Designing a minibinder against BrxF

An arginine stands out on a loop of BrxF, the BREX-3 system P-loop-containing protein from Kroppenstedtia, offering a binder both a positive charge and a long side chain to lie against. The surrounding site mixes leucines with polar and charged residues.

Target sequence: MNSLLVQLGEKMDQVRSQRHRLIFLVHTEEKKQSLTELLKQLDAVHMNLSLLLSERLKEHPLNKRPLKVGRMVSEIVHQTESETLCFDRIELVFHPDLQQDPLRLFENVSGNKTILVCWPGEYDGSALSYAQPGHPEYIKVPFPQAFVLQI

Starting binder, 94 residues: MKKEKKIAFDALIILAKDFRYFLENSDDKEEAKEFYELFKKSILEFKSKFPFDEKEKKILKKEIEKLASYVSKKFKNSLPFSLSEIFYNFIEIN

Predicted structure:
């Protein structure tokens, strides 16, 4: 707990100089409660992204949703007064019907605020991944280790 | 009205599918309850504007039964809510 909190604080300090102030918190389901407790010690607004998106997307037919996700996430970030936000339960973003690039989605909203993302997949030291090769939701994307915290 | 109703009904079906997708990817019971409350609220919002017709009741019953079956299989009825109650209390009796 204290070691992870210190590490996260250091990453949050370092990320302020980046074009994208984006940090991934990689976790397993078993570690989810520990992550939640870690986040309560931060001055960050903790948000269930899948729930927030489903609430907003329900007014749009499925074939129109890919065009709406980016703006909805941007509006959520803009409307939140905190300088640090944490997006949790991001799994809907991986849904093939939404056709999102998850890294670009979060990069686009991390220019002026620090965005923490709870990543329910894996990090292998060079790339974030979710699901398995061959699965419709599979993604593997390079991301610098300095801004990834394994829970 | 008729077009507006169809759009709103299709959105309910898509929300039911979003809920199933969430349940497939999460074991968090409290977040599952939050999704349940969103689904219930959305059914009540539809009902406040439009009566459910018999075709819509049949389709929605089938989607709710799929959700209930999945919840029972994955959570073994340990969740603090009942999906069948949504249908019988808020959809069936208009």
């Amino acid at each position: 707990m204290n070691s992870l909190l210190v590490q996260l604080g250091e990453k949050m300090d370092q990320v302020r100089s980046q074009r994208h102030r984006l940090i991934f918190l990689v976790h397993t389901e078993e570690k989810k409660q520990s992550l939640t407790e870690l986040l309560k010690q931060l001055d960050a607004v903790h948000m269930n992204l899948s729930l927030l998106l489903s609430e907003r997307l329900k007014e749009h037919p499925l074939n129109k949703r890919p065009l709406k996700v980016g703006r909805m996430v941007s509006e959520i970030v803009h409307q939140t007064e905190s300088e640090t936000l944490c997006f949790d339960r991001i799994e809907l973003v991986f849904h093939p019907d939404l056709q999102q690039d998850p890294l670009r989605l979060f990069e686009n909203v991390s220019g002026n605020k620090t965005i923490l993302v709870c990543w329910p997949g894996e990090y292998d030291g060079s790339a974030l991944s979710y699901a398995q090769p061959g699965h419709p939701e599979y993604i593997k994307v390079p991301f610098p280790q300095a801004f990834v915290l394994q829970i | 009205m008729k077009k507006e109703k169809k759009i709103a009904f299709d959105a309910l079906i898509i929300l039911a599918k979003d809920f199933r997708y969430f349940l497939e990817n999460s074991d968090d019971k409290e977040e599952a309850k939050e999704f349940y409350e969103l689904f219930k609220k959305s059914i009540l919002e539809f009902k406040s504007k439009f009566p459910f017709d018999e075709k819509e009741k049949k389709i929605l019953k089938k989607e709710i039964e799929k959700l209930a079956s999945y919840v029972s299989k994955k959570f073994k009825n340990s969740l603090p809510f009942s999906l069948s109650e949504i249908f019988y209390n808020f959809i069936e009796i208009n």

Every structure and effect described here is computed, and none comes from a binding experiment.

That arginine is the target's R89. The binder faces the site with its first two helices and the loop between them. A script chooses the edits, always in the binder, and each variant is built on the running best and compared with it.

The first variant is D18S. In helix 1, D18 rests against target S54 and forms a salt bridge with target R65. Predicted affinity falls, and the binder cannot be placed with confidence. Serine is shorter and uncharged, so it may be unable to make a useful polar contact across this gap.

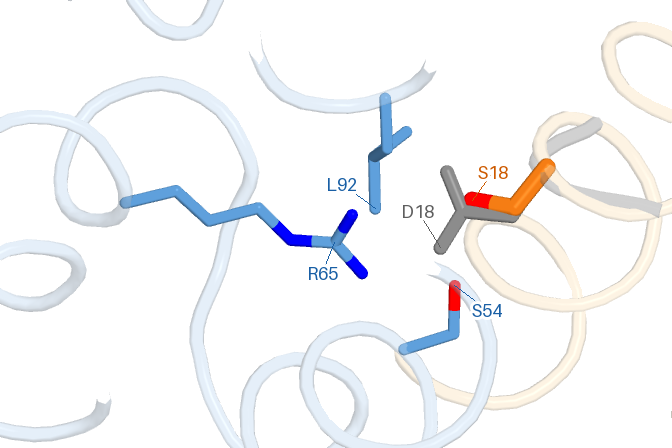
D18S overlaid on the earlier pose, with the old side chain gray, the new one orange, and target S54, R65 and L92 blue. Only one of the repeated predictions is pictured each time, with dashes for its possible hydrogen bonds; the text counts only contacts that most of the models share.

Next come Y21F, E31R and K41E. Y21 lies against target E91, L92, H95 and E137, hydrogen bonding to E137 and the E91 backbone. In helix 2, E31 pairs with target R89, while K41 has no steady partner. The modelled interaction gets weaker, and no reliable pose emerges. Placing an arginine beside R89 could cause repulsion, but that cannot be separated from the other edits.

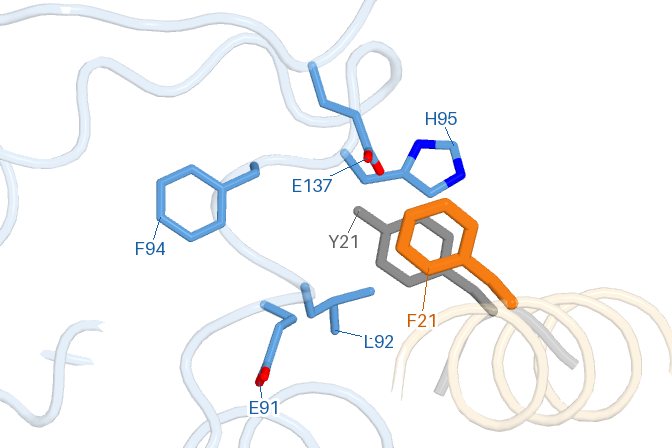
Y21F overlaid on the earlier pose, near target E91, L92, H95 and E137.

I14Y replaces a helix 1 isoleucine that touches target L62 and R65. Predicted affinity rises sharply, and this becomes the running best. The tyrosine keeps those neighbors and reaches target K58 and P61, probably because a broad ring covers more of their hydrocarbon surface. Elsewhere, binder L15 meets target K58, F22 meets target S50, and the N25 backbone bonds to target R89, while helix 2 gives up some contacts.

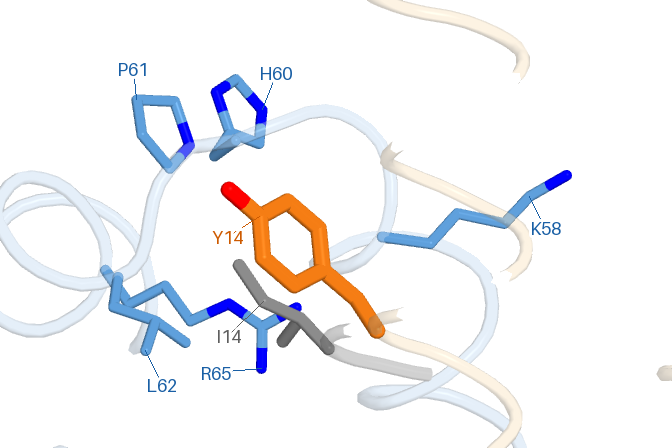
I14Y beside target K58, P61, L62 and R65.

With Y14 in place, Y21F is paired with F87E. Y21 still hydrogen bonds to target E91 and E137, whereas F87, in helix 4, has no lasting target contact. The pair is predicted to be very harmful, leaving the pose uncertain. Removing the hydroxyl may cost polar contacts in this setting, or the new charge may disturb the binder's own fold.

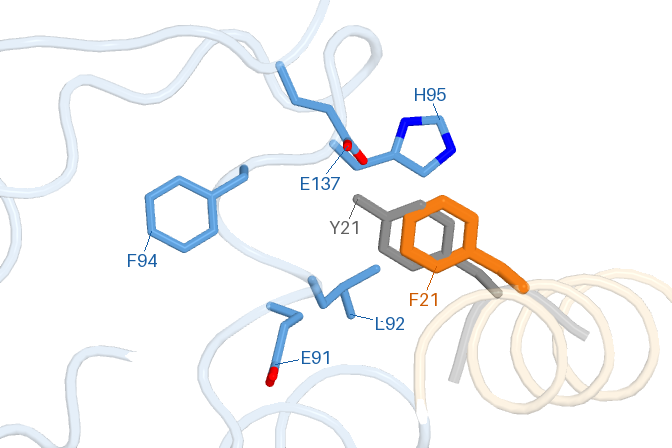
Y21F superimposed on the earlier pose, with target E91, L92, H95 and E137.

D18N and Y21R alter the aspartate paired with target R65 and the tyrosine bonded to target E91 and E137. The modelled interaction gets stronger, and both edits carry forward. N18 trades the salt bridge for a hydrogen bond to target S54 and touches target L92, so a negative charge is not essential there. R21 keeps the bond to the E91 backbone and forms a salt bridge with E137. Either new pairing could account for the gain.

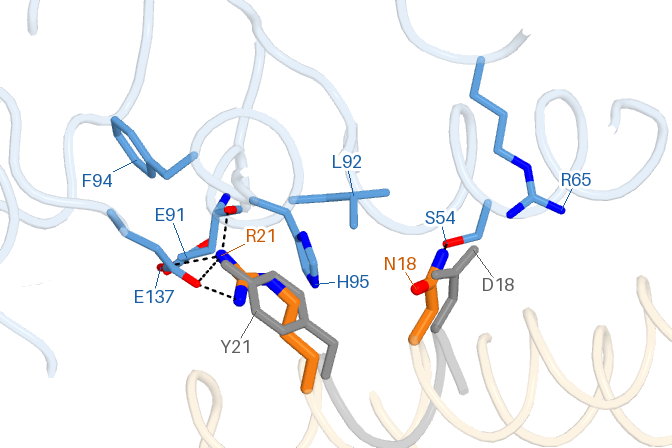
D18N and Y21R among target S54, R65, E91, L92 and E137.

R21F, N25K and E30K follow. R21 pairs with target E137, N25 touches target R89 and E91 from the end of helix 1, and E30 has no steady contact. Predicted affinity rises, and all three join the running best. F21 sits against target E91, L92, H95 and E137, while K25 takes over the E137 salt bridge and hydrogen bonds to target Y130. K30 remains free of the target. Plausibly, phenylalanine suits position 21 once a neighbor supplies the polar contacts, though no edit is isolated.

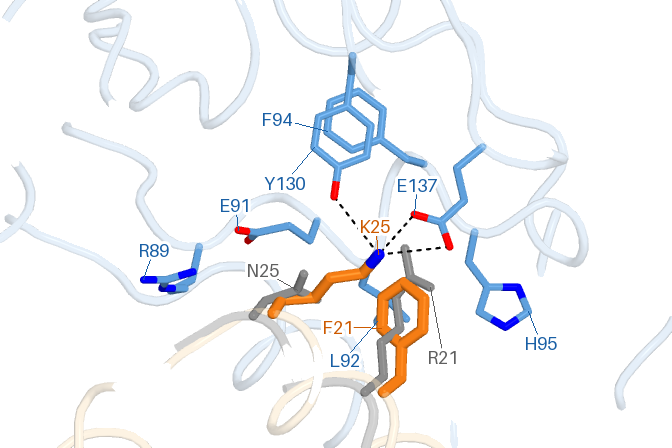
R21F and N25K with target E91, L92, H95, Y130 and E137.

F21W enlarges the ring lying on target L92 and H95, and E31I removes a glutamate that now bridges target K32 and R89. The modelled interaction gets much weaker. W21 stays on its patch and hydrogen bonds to target E137, but I31 merely leans on R89, and the binder's K25 and D27 lose backbone bonds to the target. The missing salt bridges are a likely cost, perhaps compounded by the bulkier ring.

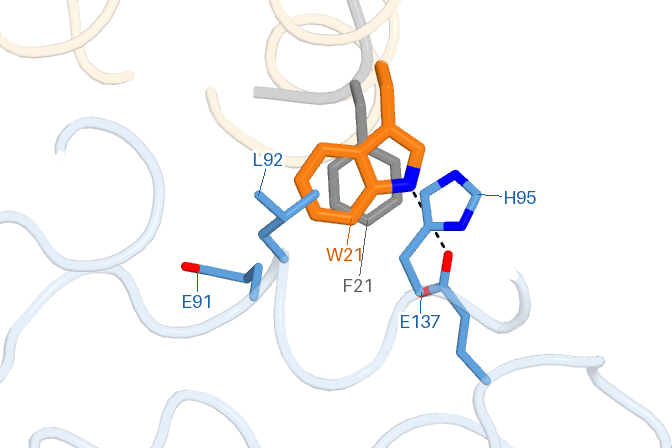
F21W against target E91, L92, H95 and E137.

Another variant combines A11R, F21Y and D28Q. A11, in helix 1, touches target K58, F21 covers target L92 and H95, and loop residue D28 grazes target E29. Together they are predicted to be harmful. Yet R11 gains a salt bridge to target E59, Y21 bonds to target E91 and E137, and Q28 bonds to E29. Binder E31 loses its packing against R89 and sits near the like-charged E29, but the contacts do not clearly explain the result.

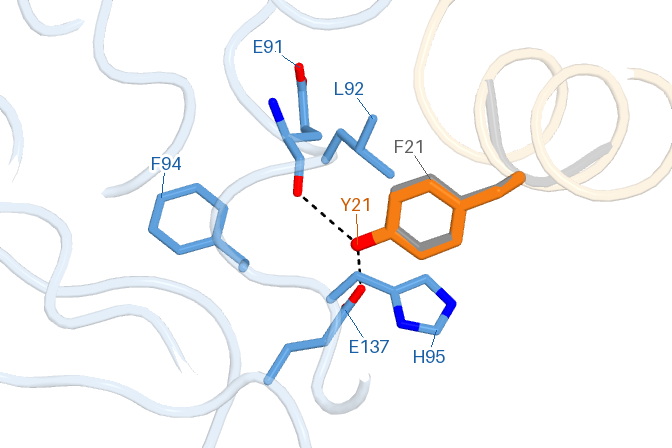
F21Y beside target E91, L92, H95 and E137.

A11W, Y14I and K25W all lie in helix 1. A11 meets target K58, Y14 covers target L57, K58 and R65, and K25 bonds to target Y130 and E137. Predicted affinity falls steeply, with no dependable placement of the binder. Undoing the helpful tyrosine probably contributes, and tryptophan cannot replace the lysine's salt bridge.

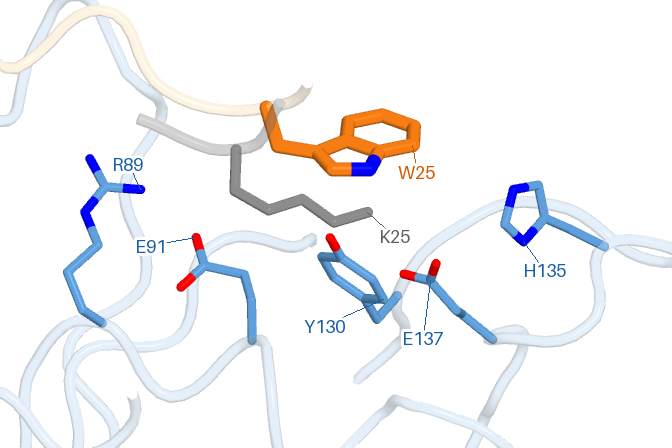
K25W overlaid on the earlier pose, near target R89, E91, Y130 and E137.

S26E changes only the small loop residue resting against target R89. The edit is predicted to be very harmful, and the pose becomes uncertain. Although glutamate could in principle pair with arginine, it may be too large here, or add too much negative charge near binder E31 and target E29.

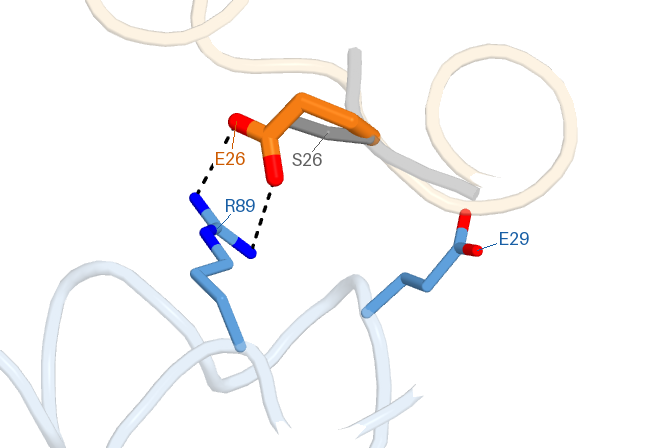
S26E with target E29 and R89.

A11S and E31S put serines in place of the alanine on target K58 and the glutamate bridging target K32 and R89. The modelled interaction weakens. S11 still touches K58, while S31 exchanges the salt bridges for a hydrogen bond to target N48, and binder K25 loses its bonds to target R89 and Y130. This again suggests that position 31 benefits from a negative charge.

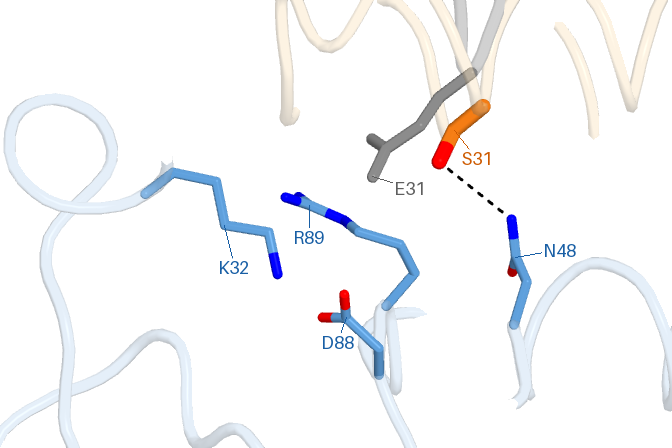
E31S among target K32, N48, D88 and R89.

In helix 2, E34Q alters a residue that only brushes target N48 and L51, and F35V replaces a ring lying on target L51 and S54. Predicted affinity drops a long way, and the binder finds no convincing position. Valine probably cannot span the surface that phenylalanine covers, although E34Q may share the cost.

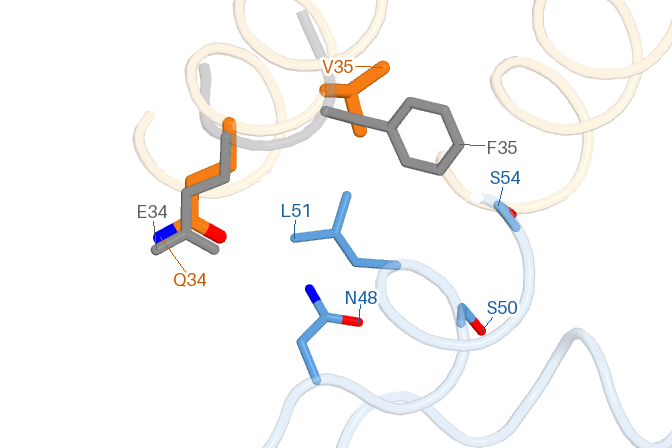
E34Q and F35V overlaid on the earlier pose, near target N48, S50, L51 and S54.

F22I, S26E and F35V are tried together. F22 lies on target S50 and R89, S26 also meets R89, and F35 covers target L51 and S54. The modelled interaction gets far weaker, without a trustworthy pose. Since S26E is predicted to be very harmful alone, this says little about either ring.

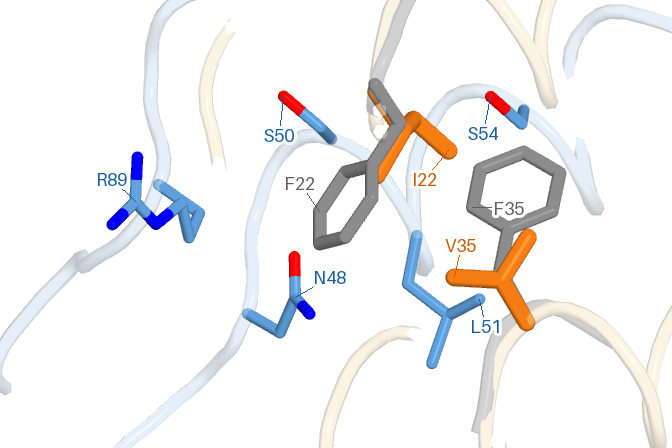
F22I and F35V overlaid on the earlier pose, near target S50, L51, S54 and R89.

F35R and L38F change the helix 2 residues that share target L51 and reach target S54 and E55, respectively. Predicted affinity falls greatly. The binder adopts a different pose in which neither new side chain keeps hold of the target. A charge beside the leucine, or crowding by the new ring, may spoil the original fit.

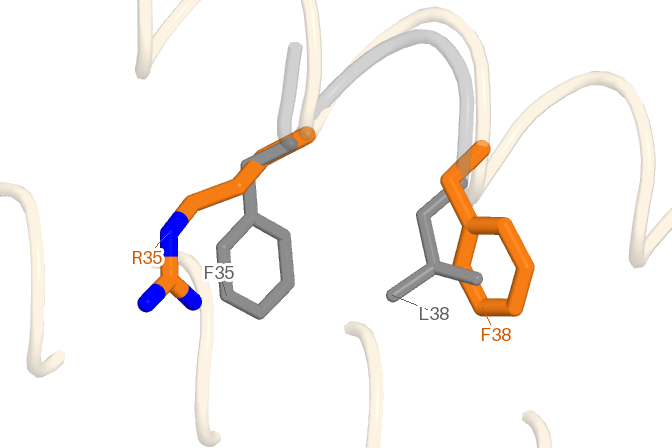
F35R and L38F, with the earlier binder laid onto the variant's pose.

F22E and S26Q replace the ring and the serine that both lie against target R89. This combination is predicted to do considerable harm. Again the binder sits differently, and neither new residue has a steady contact. One inference is that R89 favors a flat surface with a small neighbor over longer polar side chains at these positions.

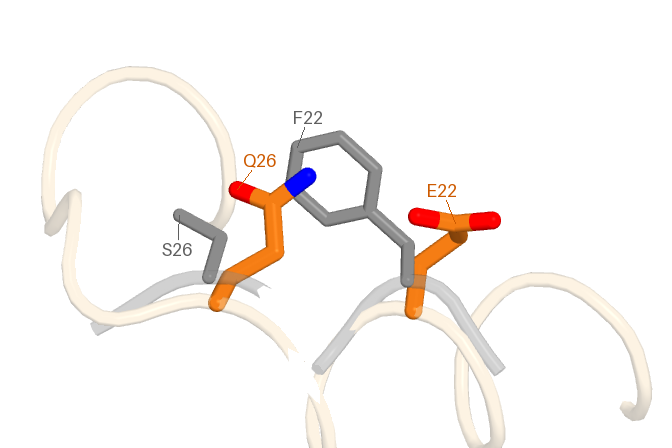
F22E and S26Q, with the earlier binder superimposed on the variant's pose.

A11P and F35W edit the alanine on target K58 and the ring on target L51 and S54. Predicted affinity falls. Both keep their partners, W35 adds target S50, and binder K17 pairs with target D97. However, binder F22 loses S50 and R89, and the K25 backbone releases R89. The larger ring may displace F22, or proline may strain helix 1.

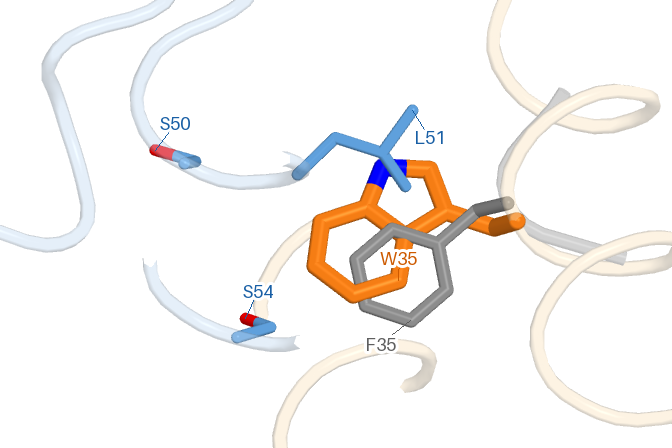
F35W against target S50, L51 and S54.

A11Q, S26A and L38V span the interface, where A11 touches target K58, S26 target R89, and L38 target L51 and E55. The modelled interaction becomes much weaker, and its geometry is unresolved. Valine is shorter than leucine and less suited to a helix, but there are no reliable contacts to show which edit matters.

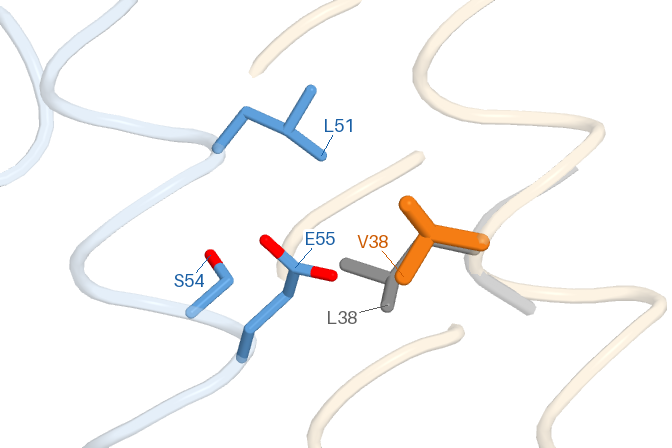
L38V near target L51, S54 and E55.

A11E, F21N and F35M replace the alanine on target K58, the ring on target L92 and H95, and the ring on target L51 and S54. A large fall in predicted affinity follows, with no settled pose. Losing aromatic surface from both helices at once is a plausible cause.

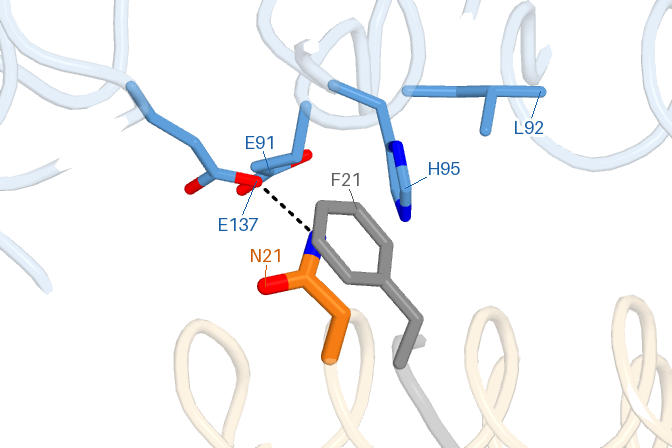
F21N beside target E91, L92, H95 and E137.

The best design overall is the sixth variant, which carries I14Y, D18N, Y21F, N25K and E30K relative to the start. Its predicted affinity is far higher, and its interface is modelled with confidence.

Final sequence: MKKEKKIAFDALIYLAKNFRFFLEKSDDKKEAKEFYELFKKSILEFKSKFPFDEKEKKILKKEIEKLASYVSKKFKNSLPFSLSEIFYNFIEIN

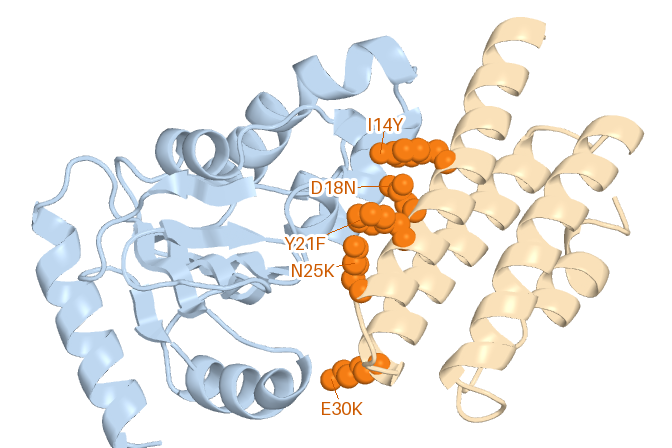
The whole final complex, with the target pale blue, the binder pale orange and the side chains that differ from the start as orange spheres.

The predictions favor a binder that lays aromatic and aliphatic side chains across BrxF, with matched polar groups alongside. The clearest case, supported by a lone edit, is tyrosine at 14 against target L57, K58 and R65. Combined edits support asparagine at 18 bonding to target S54, and phenylalanine at 21 on target L92 and H95, accompanied by lysine at 25 to engage target Y130 and E137. Around target R89, the favored set is phenylalanine at 22, a small serine at 26 and glutamate at 31. Target L51 is best covered by phenylalanine at 35 and leucine at 38.

The predictions argue directly against serine at 18 and glutamate at 26. Less directly, they disfavor removing the negative charge at 31, giving up the rings at 22 and 35, or enlarging 21 or 35 to tryptophan. Preserving this central fit appears to matter more than adding salt bridges at the rim.